Target: a PAS domain-containing protein from Pelotomaculum.

Target sequence: MDRAVLISILESITHPIVFVDNQHIIRYVNKAAKEKYGKKGHLNLVGTSILQYHNDRSRKIILDTYEMLENSGEDEKLLVIKSAGQKILMRAVRDASGKLIGYYERFEP

Starting nanobody: QVQLQESGGGLVQPGGSLRLSCAASGSSISRYNAGWYRQPPGKQREWVATINTQGKTGYADSVKGRFAISRDNAKNTVYLQMNDLKPEDTAVYYCNAAREFSSSWGQGTQVTVSS

Here is the predicted structure of the unmutated complex.
Amino acid sequence: MDRAVLISILESITHPIVFVDNQHIIRYVNKAAKEKYGKKGHLNLVGTSILQYHNDRSRKIILDTYEMLENSGEDEKLLVIKSAGQKILMRAVRDASGKLIGYYERFEP
Amino acid sequence: QVQLQESGGGLVQPGGSLRLSCAASGSSISRYNAGWYRQPPGKQREWVATINTQGKTGYADSVKGRFAISRDNAKNTVYLQMNDLKPEDTAVYYCNAAREFSSSWGQGTQVTVSS
Repeated sequence: MDRAVLISILESITHPIVFVDNQHIIRYVNKAAKEKYGKKGHLNLVGTSILQYHNDRSRKIILDTYEMLENSGEDEKLLVIKSAGQKILMRAVRDASGKLIGYYERFEP
Repeated sequence: QVQLQESGGGLVQPGGSLRLSCAASGSSISRYNAGWYRQPPGKQREWVATINTQGKTGYADSVKGRFAISRDNAKNTVYLQMNDLKPEDTAVYYCNAAREFSSSWGQGTQVTVSS
């Protein structure tokens, strides 16, 4: 499958995708994510740390949740439940051998 | 693909200063968001500072006010000025340059803060 086709599929997904590597560096953002974070004034995201967009408490939650995914081998963990009940989960991205290569946020209504 | 080489590390007393340099080759650093990361002994690599292609900076709370990241696109180099150094700043410091679909790391430079 062509890399350009795979990227086009990700760009077509209507919810924000922000892929972050094991050093917490943003490596990919889709169109929905660019629109969401552009409205908050956050531009040129790829190559920056996800941590620079969070306060100390949120950074700790992100780092602790990442460590749990790395240690447990699970596919995802709850990050936060918003006041309207939406769940935000950290979803592990693993290669074919099961090795953790990064993560993204997944949303449940 | 950009290649990165850090320099400027060393042994320094608490309260001292160092300036780290990250020399880029193979491509212009001006096309990349750049950052400094560090790995303290026995710990995972942690974010220190970033500077985007437009010069906007970000800092970890532990270094804010003491460290300054800058870029000199004419010299193809990114810098980290480190002031008021503390023993907890002891780490290997890594430079990163990243853009869409490309990311490169240097090999690191050791900073040791010890009385």

Everything below, structures and outcomes alike, is computed by a structure prediction model; none of it has been measured at the bench.

Variant 1: A98Y and R99E

Mutant: A98Y with R99E; predicted classification: affinity-reducing. The best design so far is still the starting one. Both residues are in CDR3. A98 is a small side chain resting on the target's G47, while R99 only grazes the target's V46. After the edits, neither new side chain is placed reliably. Tyrosine is far bulkier than alanine, so crowding near G47 is a fair inference, but R99E also reverses a charge and the pair can't be separated.

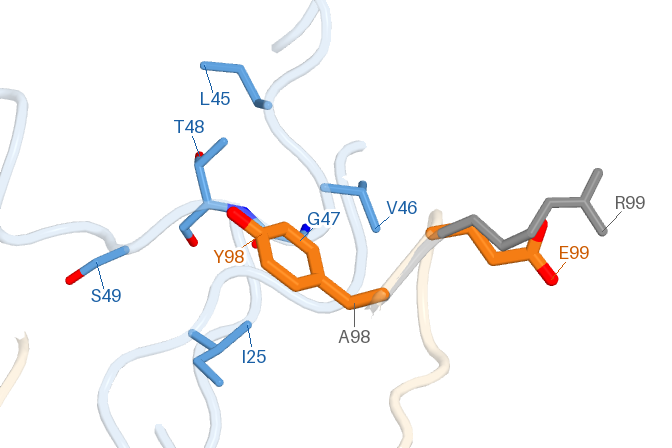
Close-up of A98Y and R99E, laid onto the earlier design's pose, with the old side chains in gray, the new ones in orange and target residues I25, L45, V46, G47, T48 and S49 in blue. The close-ups each come from a single predicted structure, whose polar contacts are dashed; the text counts only contacts that most of the models share.

Variant 2: Q54G

Once Q54G is in the sequence, predicted affinity will be essentially unchanged, and the edit isn't carried forward. Q54 is in CDR2, where its side chain hydrogen-bonds to the target's N44. Glycine has no side chain to do that, and no steady contact replaces it. The likely reading is that this hydrogen bond contributes little here.

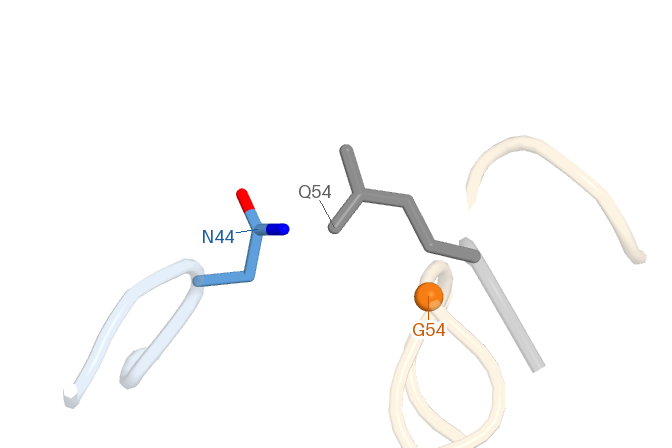
Close-up of Q54G with target residue N44.

Variant 3: F101L and S103R

With F101L and S103R together, the overall complex seems much more loosely bound in the model, so the best design so far stays put. In CDR3, F101 packs against the target's R3 and I7, and S103 lightly touches the target's R27. Neither replacement settles into a dependable position. Leucine is greasy but smaller than phenylalanine and has no aromatic ring, which may cost packing. The arginine arrives at the same time, so the blame can't be assigned.

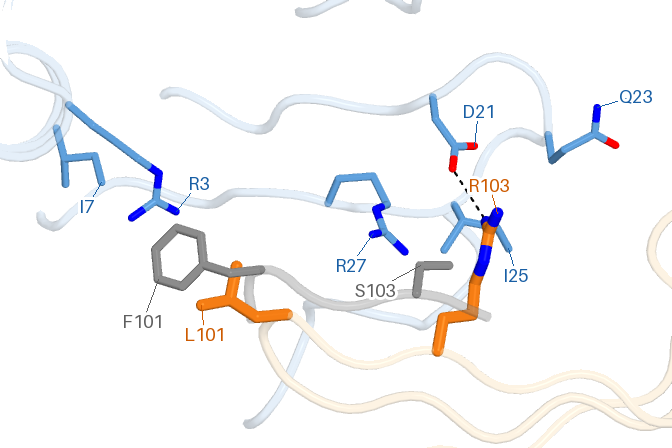
Close-up of F101L and S103R with target residues R3, I7, D21, Q23, I25 and R27.

Variant 4: Y59T and E100D

Mutant: Y59T with E100D; predicted classification: affinity-reducing. Neither edit is kept. The binder's Y59, in CDR2, makes only slight contact with the target's R59. E100, in CDR3, forms a salt bridge with the target's K34. Aspartate keeps the negative charge but is shorter, so it may not reach K34 as well. The model is unsure where either new side chain goes, and Y59T could be contributing too.

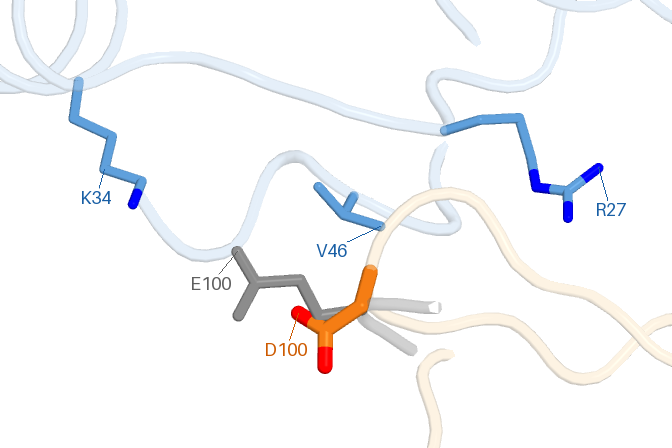
Close-up of E100D, laid onto the earlier design's pose, with target residues R27, K34 and V46.

Variant 5: N52L and S103R

Once N52L and S103R are in the sequence, predicted affinity will be far lower, and the starting design remains the reference. N52, in CDR2, brushes the target's L43 and N44; S103 brushes R27. Both contacts give way to uncertain placements. Leucine can't hydrogen-bond through its side chain as asparagine can, which may suit this polar patch poorly. S103R is on its second outing, again with a partner, so its own effect is still unknown.

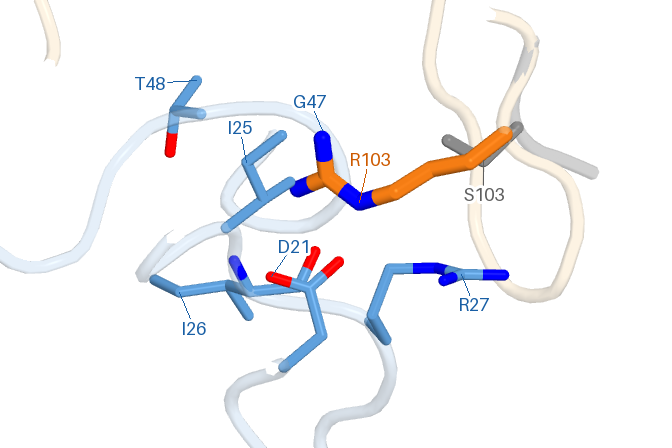
Close-up of S103R, laid onto the earlier design's pose, with target residues D21, I25, I26, R27, G47 and T48.

Variant 6: Y59H and F101D

With Y59H and F101D, the overall complex seems more loosely bound, according to the prediction. Neither edit goes forward. Y59 has little contact to lose, whereas F101 packs on the target's R3 and I7. Aspartate is small and charged, with no aromatic surface to offer I7, and that is the likelier source of the loss. Neither new side chain has a trustworthy position, though, and the edits weren't split.

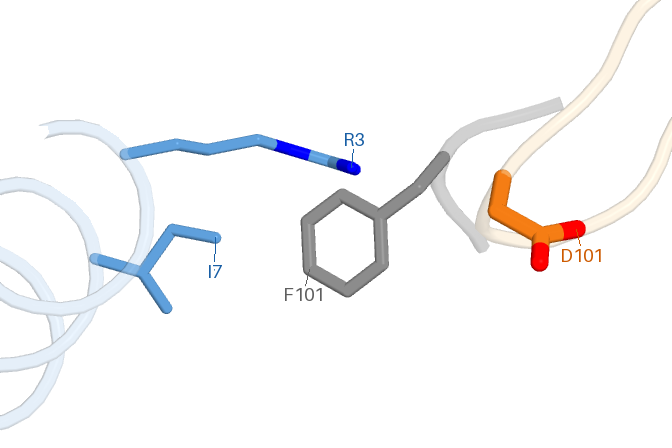
Close-up of F101D with target residues R3 and I7.

Variant 7: E100I

Mutant: E100I; predicted classification: affinity-reducing. The best design so far doesn't change. This is a single edit, so the effect belongs to position 100. Glutamate's salt bridge with the target's K34 is gone, and the isoleucine isn't confidently placed. An uncharged, greasy side chain can't pair with a lysine, which probably explains the drop.

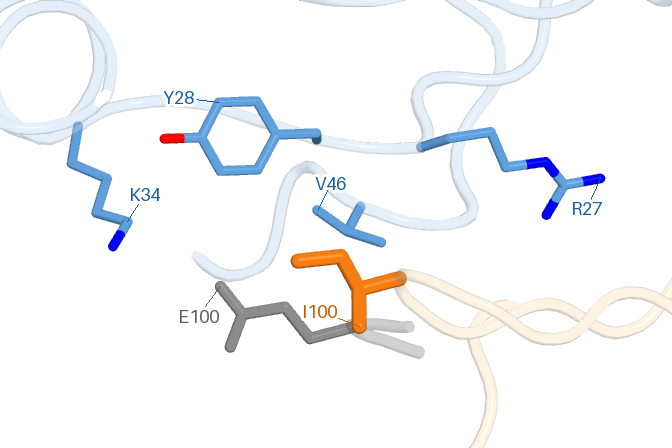
Close-up of E100I with target residues R27, Y28, K34 and V46.

Variant 8: T53I and S103D

Once T53I and S103D are in the sequence, predicted affinity will be lower, and both are dropped. T53, in CDR2, just reaches the target's N44, and S103 just reaches R27. On charge alone, an aspartate near R27 might look attractive, yet the model finds no settled position for it, or for the isoleucine. With such slight starting contacts, the structure doesn't really explain the loss.

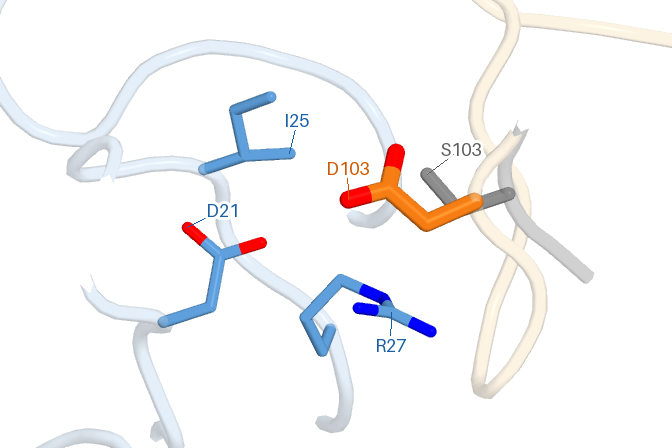
Close-up of S103D, laid onto the earlier design's pose, with target residues D21, I25 and R27.

Variant 9: R99Y and S103D

With R99Y and S103D, the overall complex seems much more loosely bound in the model. The starting design is still the one to beat. R99 and S103 have only light contacts, with the target's V46 and R27 respectively, and neither replacement is placed with confidence. Those contacts are too small to account for so large a predicted drop, and the two edits can't be told apart.

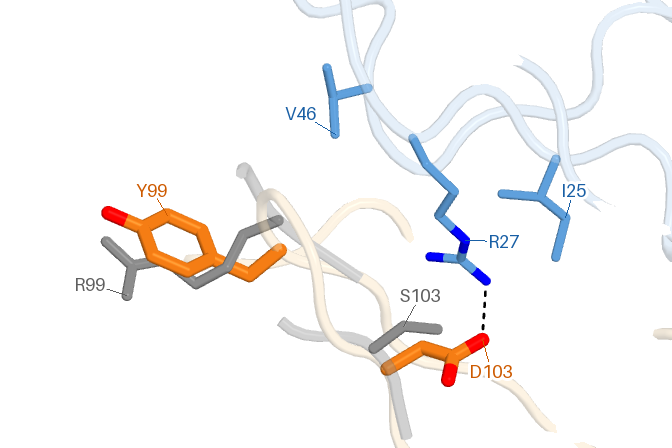
Close-up of S103D and R99Y with target residues I25, R27 and V46.

Variant 10: R99L

Mutant: R99L; predicted classification: affinity-reducing. It isn't carried forward. This time position 99 is changed alone, so the loss is its own. Arginine merely skims the target's V46, and the leucine has no reliable position. Leucine gives up all side-chain polarity, which may matter in this loop, but the contacts themselves don't show why.

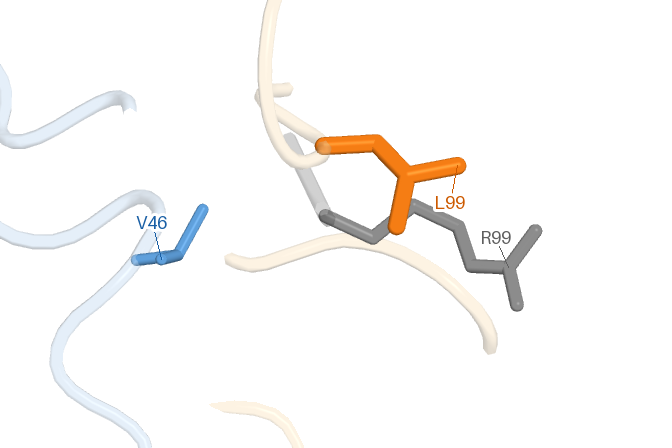
Close-up of R99L with target residue V46.

Variant 11: N33R and A98V

Once N33R and A98V are in the sequence, predicted affinity will be far lower, so the best design so far is untouched. N33, in CDR1, is a busy residue: its side chain hydrogen-bonds to the backbone of the target's N44 and V46 and packs on G47 and T48. A98 packs on G47 as well. Both replacements are bigger, and neither is confidently placed. Arginine's size and charge look like a poor match for this close-packed spot, though A98V may share the blame.

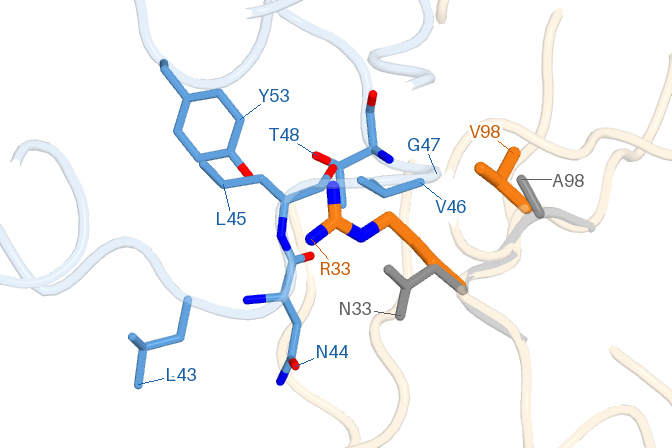
Close-up of N33R and A98V, laid onto the earlier design's pose, with target residues L43, N44, L45, V46, G47, T48 and Y53.

Variant 12: N33T

With N33T, the overall complex seems more tightly bound, as predicted, and this becomes the best design so far. Threonine keeps the side-chain hydrogen bond to the backbone of V46 and the packing on G47 and T48, while the bond to N44 goes. The binder's T50 now packs on the target's T48 too. A compact side chain that can still hydrogen-bond seems to suit this spot.

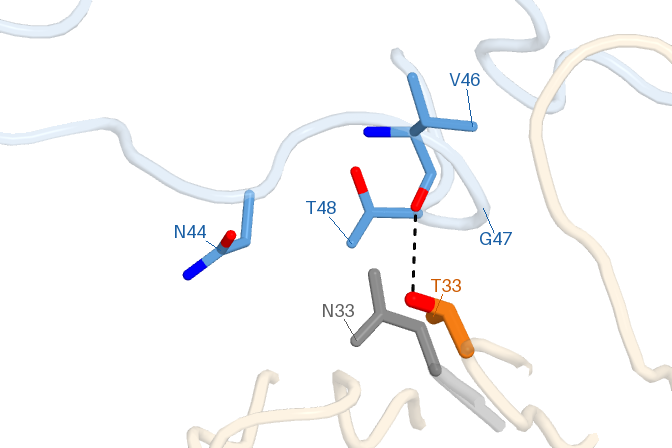
Close-up of N33T with target residues N44, V46, G47 and T48.

Variant 13: Q54S and R99Y

Mutant: Q54S with R99Y; predicted classification: strongly affinity-reducing. The N33T design stays in front. In this design Q54 only grazes the target's N44, and R99 grazes R27 and V46. Neither new side chain is well placed. Q54G was neutral earlier, albeit in the starting design, so suspicion leans toward the bulky tyrosine at 99, but this pair doesn't prove it.

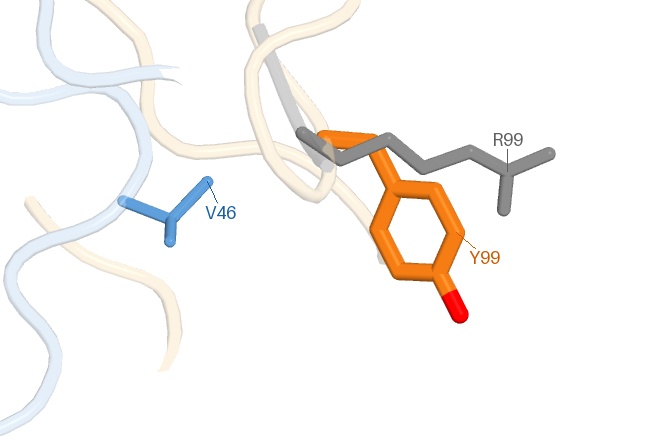
Close-up of R99Y, laid onto the earlier design's pose, with target residue V46.

Variant 14: F101N

Once F101N is in the sequence, predicted affinity will be far lower, and the edit is discarded. F101 now packs on the target's R3, I7 and Y28, and its backbone hydrogen-bonds to R27. With asparagine, the model is no longer sure of the arrangement. A small polar side chain can't replace a large aromatic one, which is the probable reason, and here no second edit clouds the result.

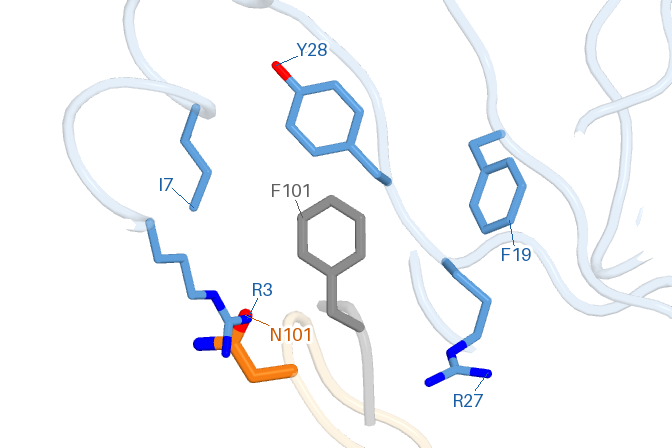
Close-up of F101N, laid onto the earlier design's pose, with target residues R3, I7, F19, R27 and Y28.

Variant 15: T33I and S103G

With T33I and S103G, the overall complex seems much more loosely bound in the prediction, so T33 and S103 both stay. T33 hydrogen-bonds to the backbone of the target's V46 and packs on G47 and T48; S103 packs on R27. Isoleucine is close to threonine in size but has no hydroxyl, so it can't make that bond. Glycine has no side chain to pack on R27. Either could matter, and neither position is modelled confidently.

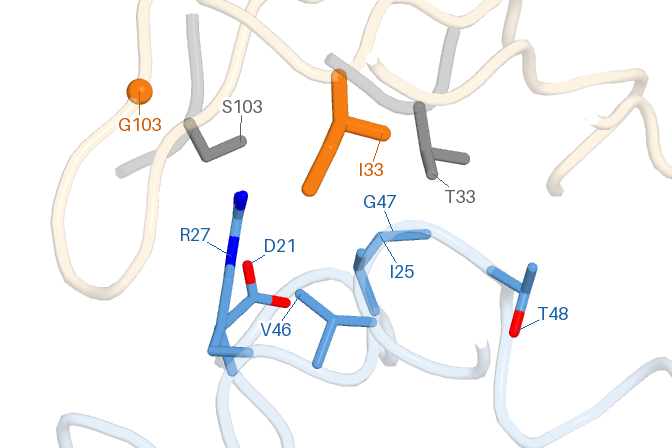
Close-up of T33I and S103G with target residues D21, I25, R27, V46, G47 and T48.

Variant 16: N96M

Mutant: N96M; predicted classification: strongly affinity-reducing. The best design so far holds. N96, in CDR3, barely meets the target's I25, whereas methionine packs on it properly. So a contact is gained while the prediction gets much worse, and the contacts listed don't explain it. The longer, greasier side chain may disturb its surroundings, but that is a guess.

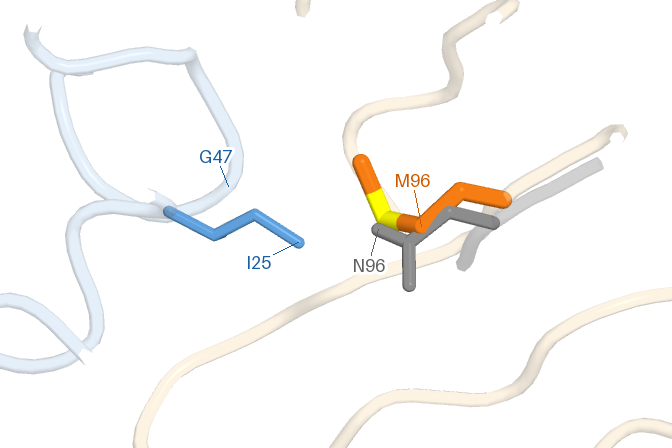
Close-up of N96M with target residues I25 and G47.

Variant 17: T33S and S102E

Once T33S and S102E are in the sequence, predicted affinity will be higher, and both are carried forward. S33 keeps the hydrogen bond to V46's backbone and the packing on G47, but loses T48. E102, in CDR3, touches the target's R27 only lightly, as S102 did, though its negative charge may favor that arginine. Elsewhere, N52 gains a side-chain hydrogen bond to the backbone of L43. Which edit helps is unresolved.

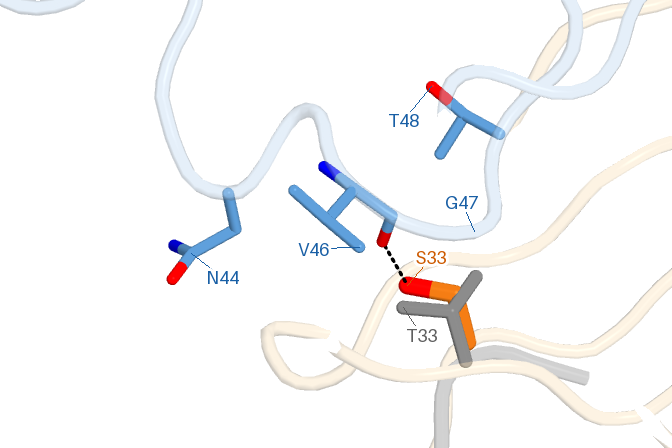
Close-up of T33S with target residues N44, V46, G47 and T48.

Variant 18: E102D

With E102D, the overall complex seems just as tightly bound in the model, and E102 is retained. Aspartate has the same light contact with the target's R27, and the same charge, which probably explains the tie. N52 loses its hydrogen bond to L43, apparently at little cost.

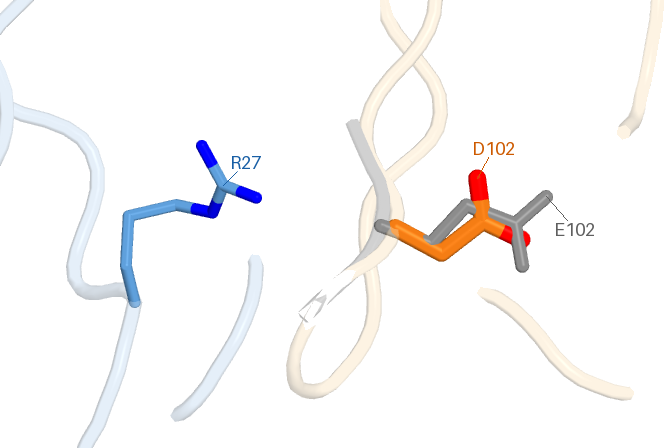
Close-up of E102D with target residue R27.

Variant 19: Q54G and R99N

Mutant: Q54G with R99N; predicted classification: affinity-enhancing. Both edits join the best design so far. G54 still lightly touches the target's N44. N99 replaces R99's loose contacts with a backbone hydrogen bond to R27, and E102's backbone gains one as well, while F101 no longer packs on I7. A shorter, uncharged polar residue may let the loop sit closer to R27. Q54G was neutral alone in the starting design, which hints at R99N without settling it.

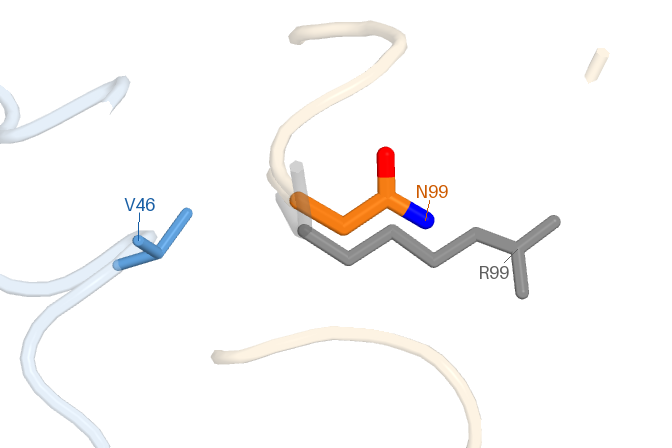
Close-up of R99N with target residue V46.

The overall best

The last variant is the overall best, predicted to be far better than the start. It carries N33S, Q54G, R99N and S102E.

Final nanobody: QVQLQESGGGLVQPGGSLRLSCAASGSSISRYSAGWYRQPPGKQREWVATINTGGKTGYADSVKGRFAISRDNAKNTVYLQMNDLKPEDTAVYYCNAANEFESSWGQGTQVTVSS

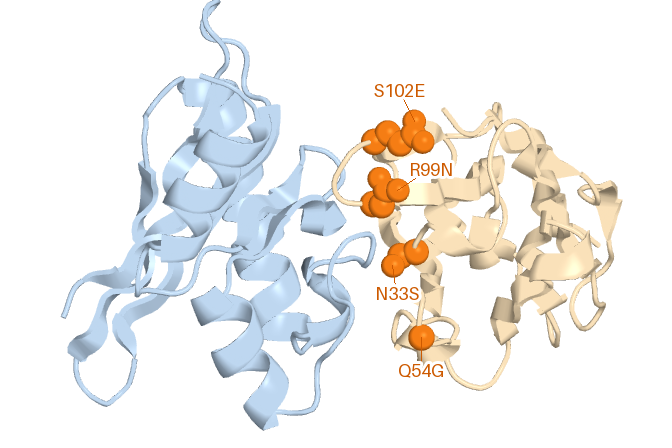
The whole final complex, target in pale blue and binder in pale orange, with the side chains that differ from the start as orange spheres.

What this target wants from a binder

The predictions favor a small hydroxyl side chain at 33, able to hydrogen-bond to V46's backbone beside G47. Threonine helps alone and serine does well alongside S102E; avoid arginine or isoleucine there, though both were tested in pairs.

Keep phenylalanine at 101: every replacement is predicted to lose, and F101N does so alone. At 99, asparagine is the only edit that goes with a gain, leucine loses alone, and tyrosine fares badly in both its pairings. An acid at 102, near R27, is well tolerated.

Keep E100, since isoleucine alone is worse. The reason is less certain, because the final design shows its backbone bonding to R3 and no longer shows the K34 salt bridge. Leave N96 alone, and treat A98 and S103 as best left small, remembering that their edits were never tested singly. Position 54 is forgiving.

Y37, W47 and W105 supply aromatic packing, T50 bonds to Q52, and D61 pairs with the target's R59. None of these was varied, so their importance is inferred from contacts alone. Above all, don't count contacts: N96M gains one and is still predicted to be much worse.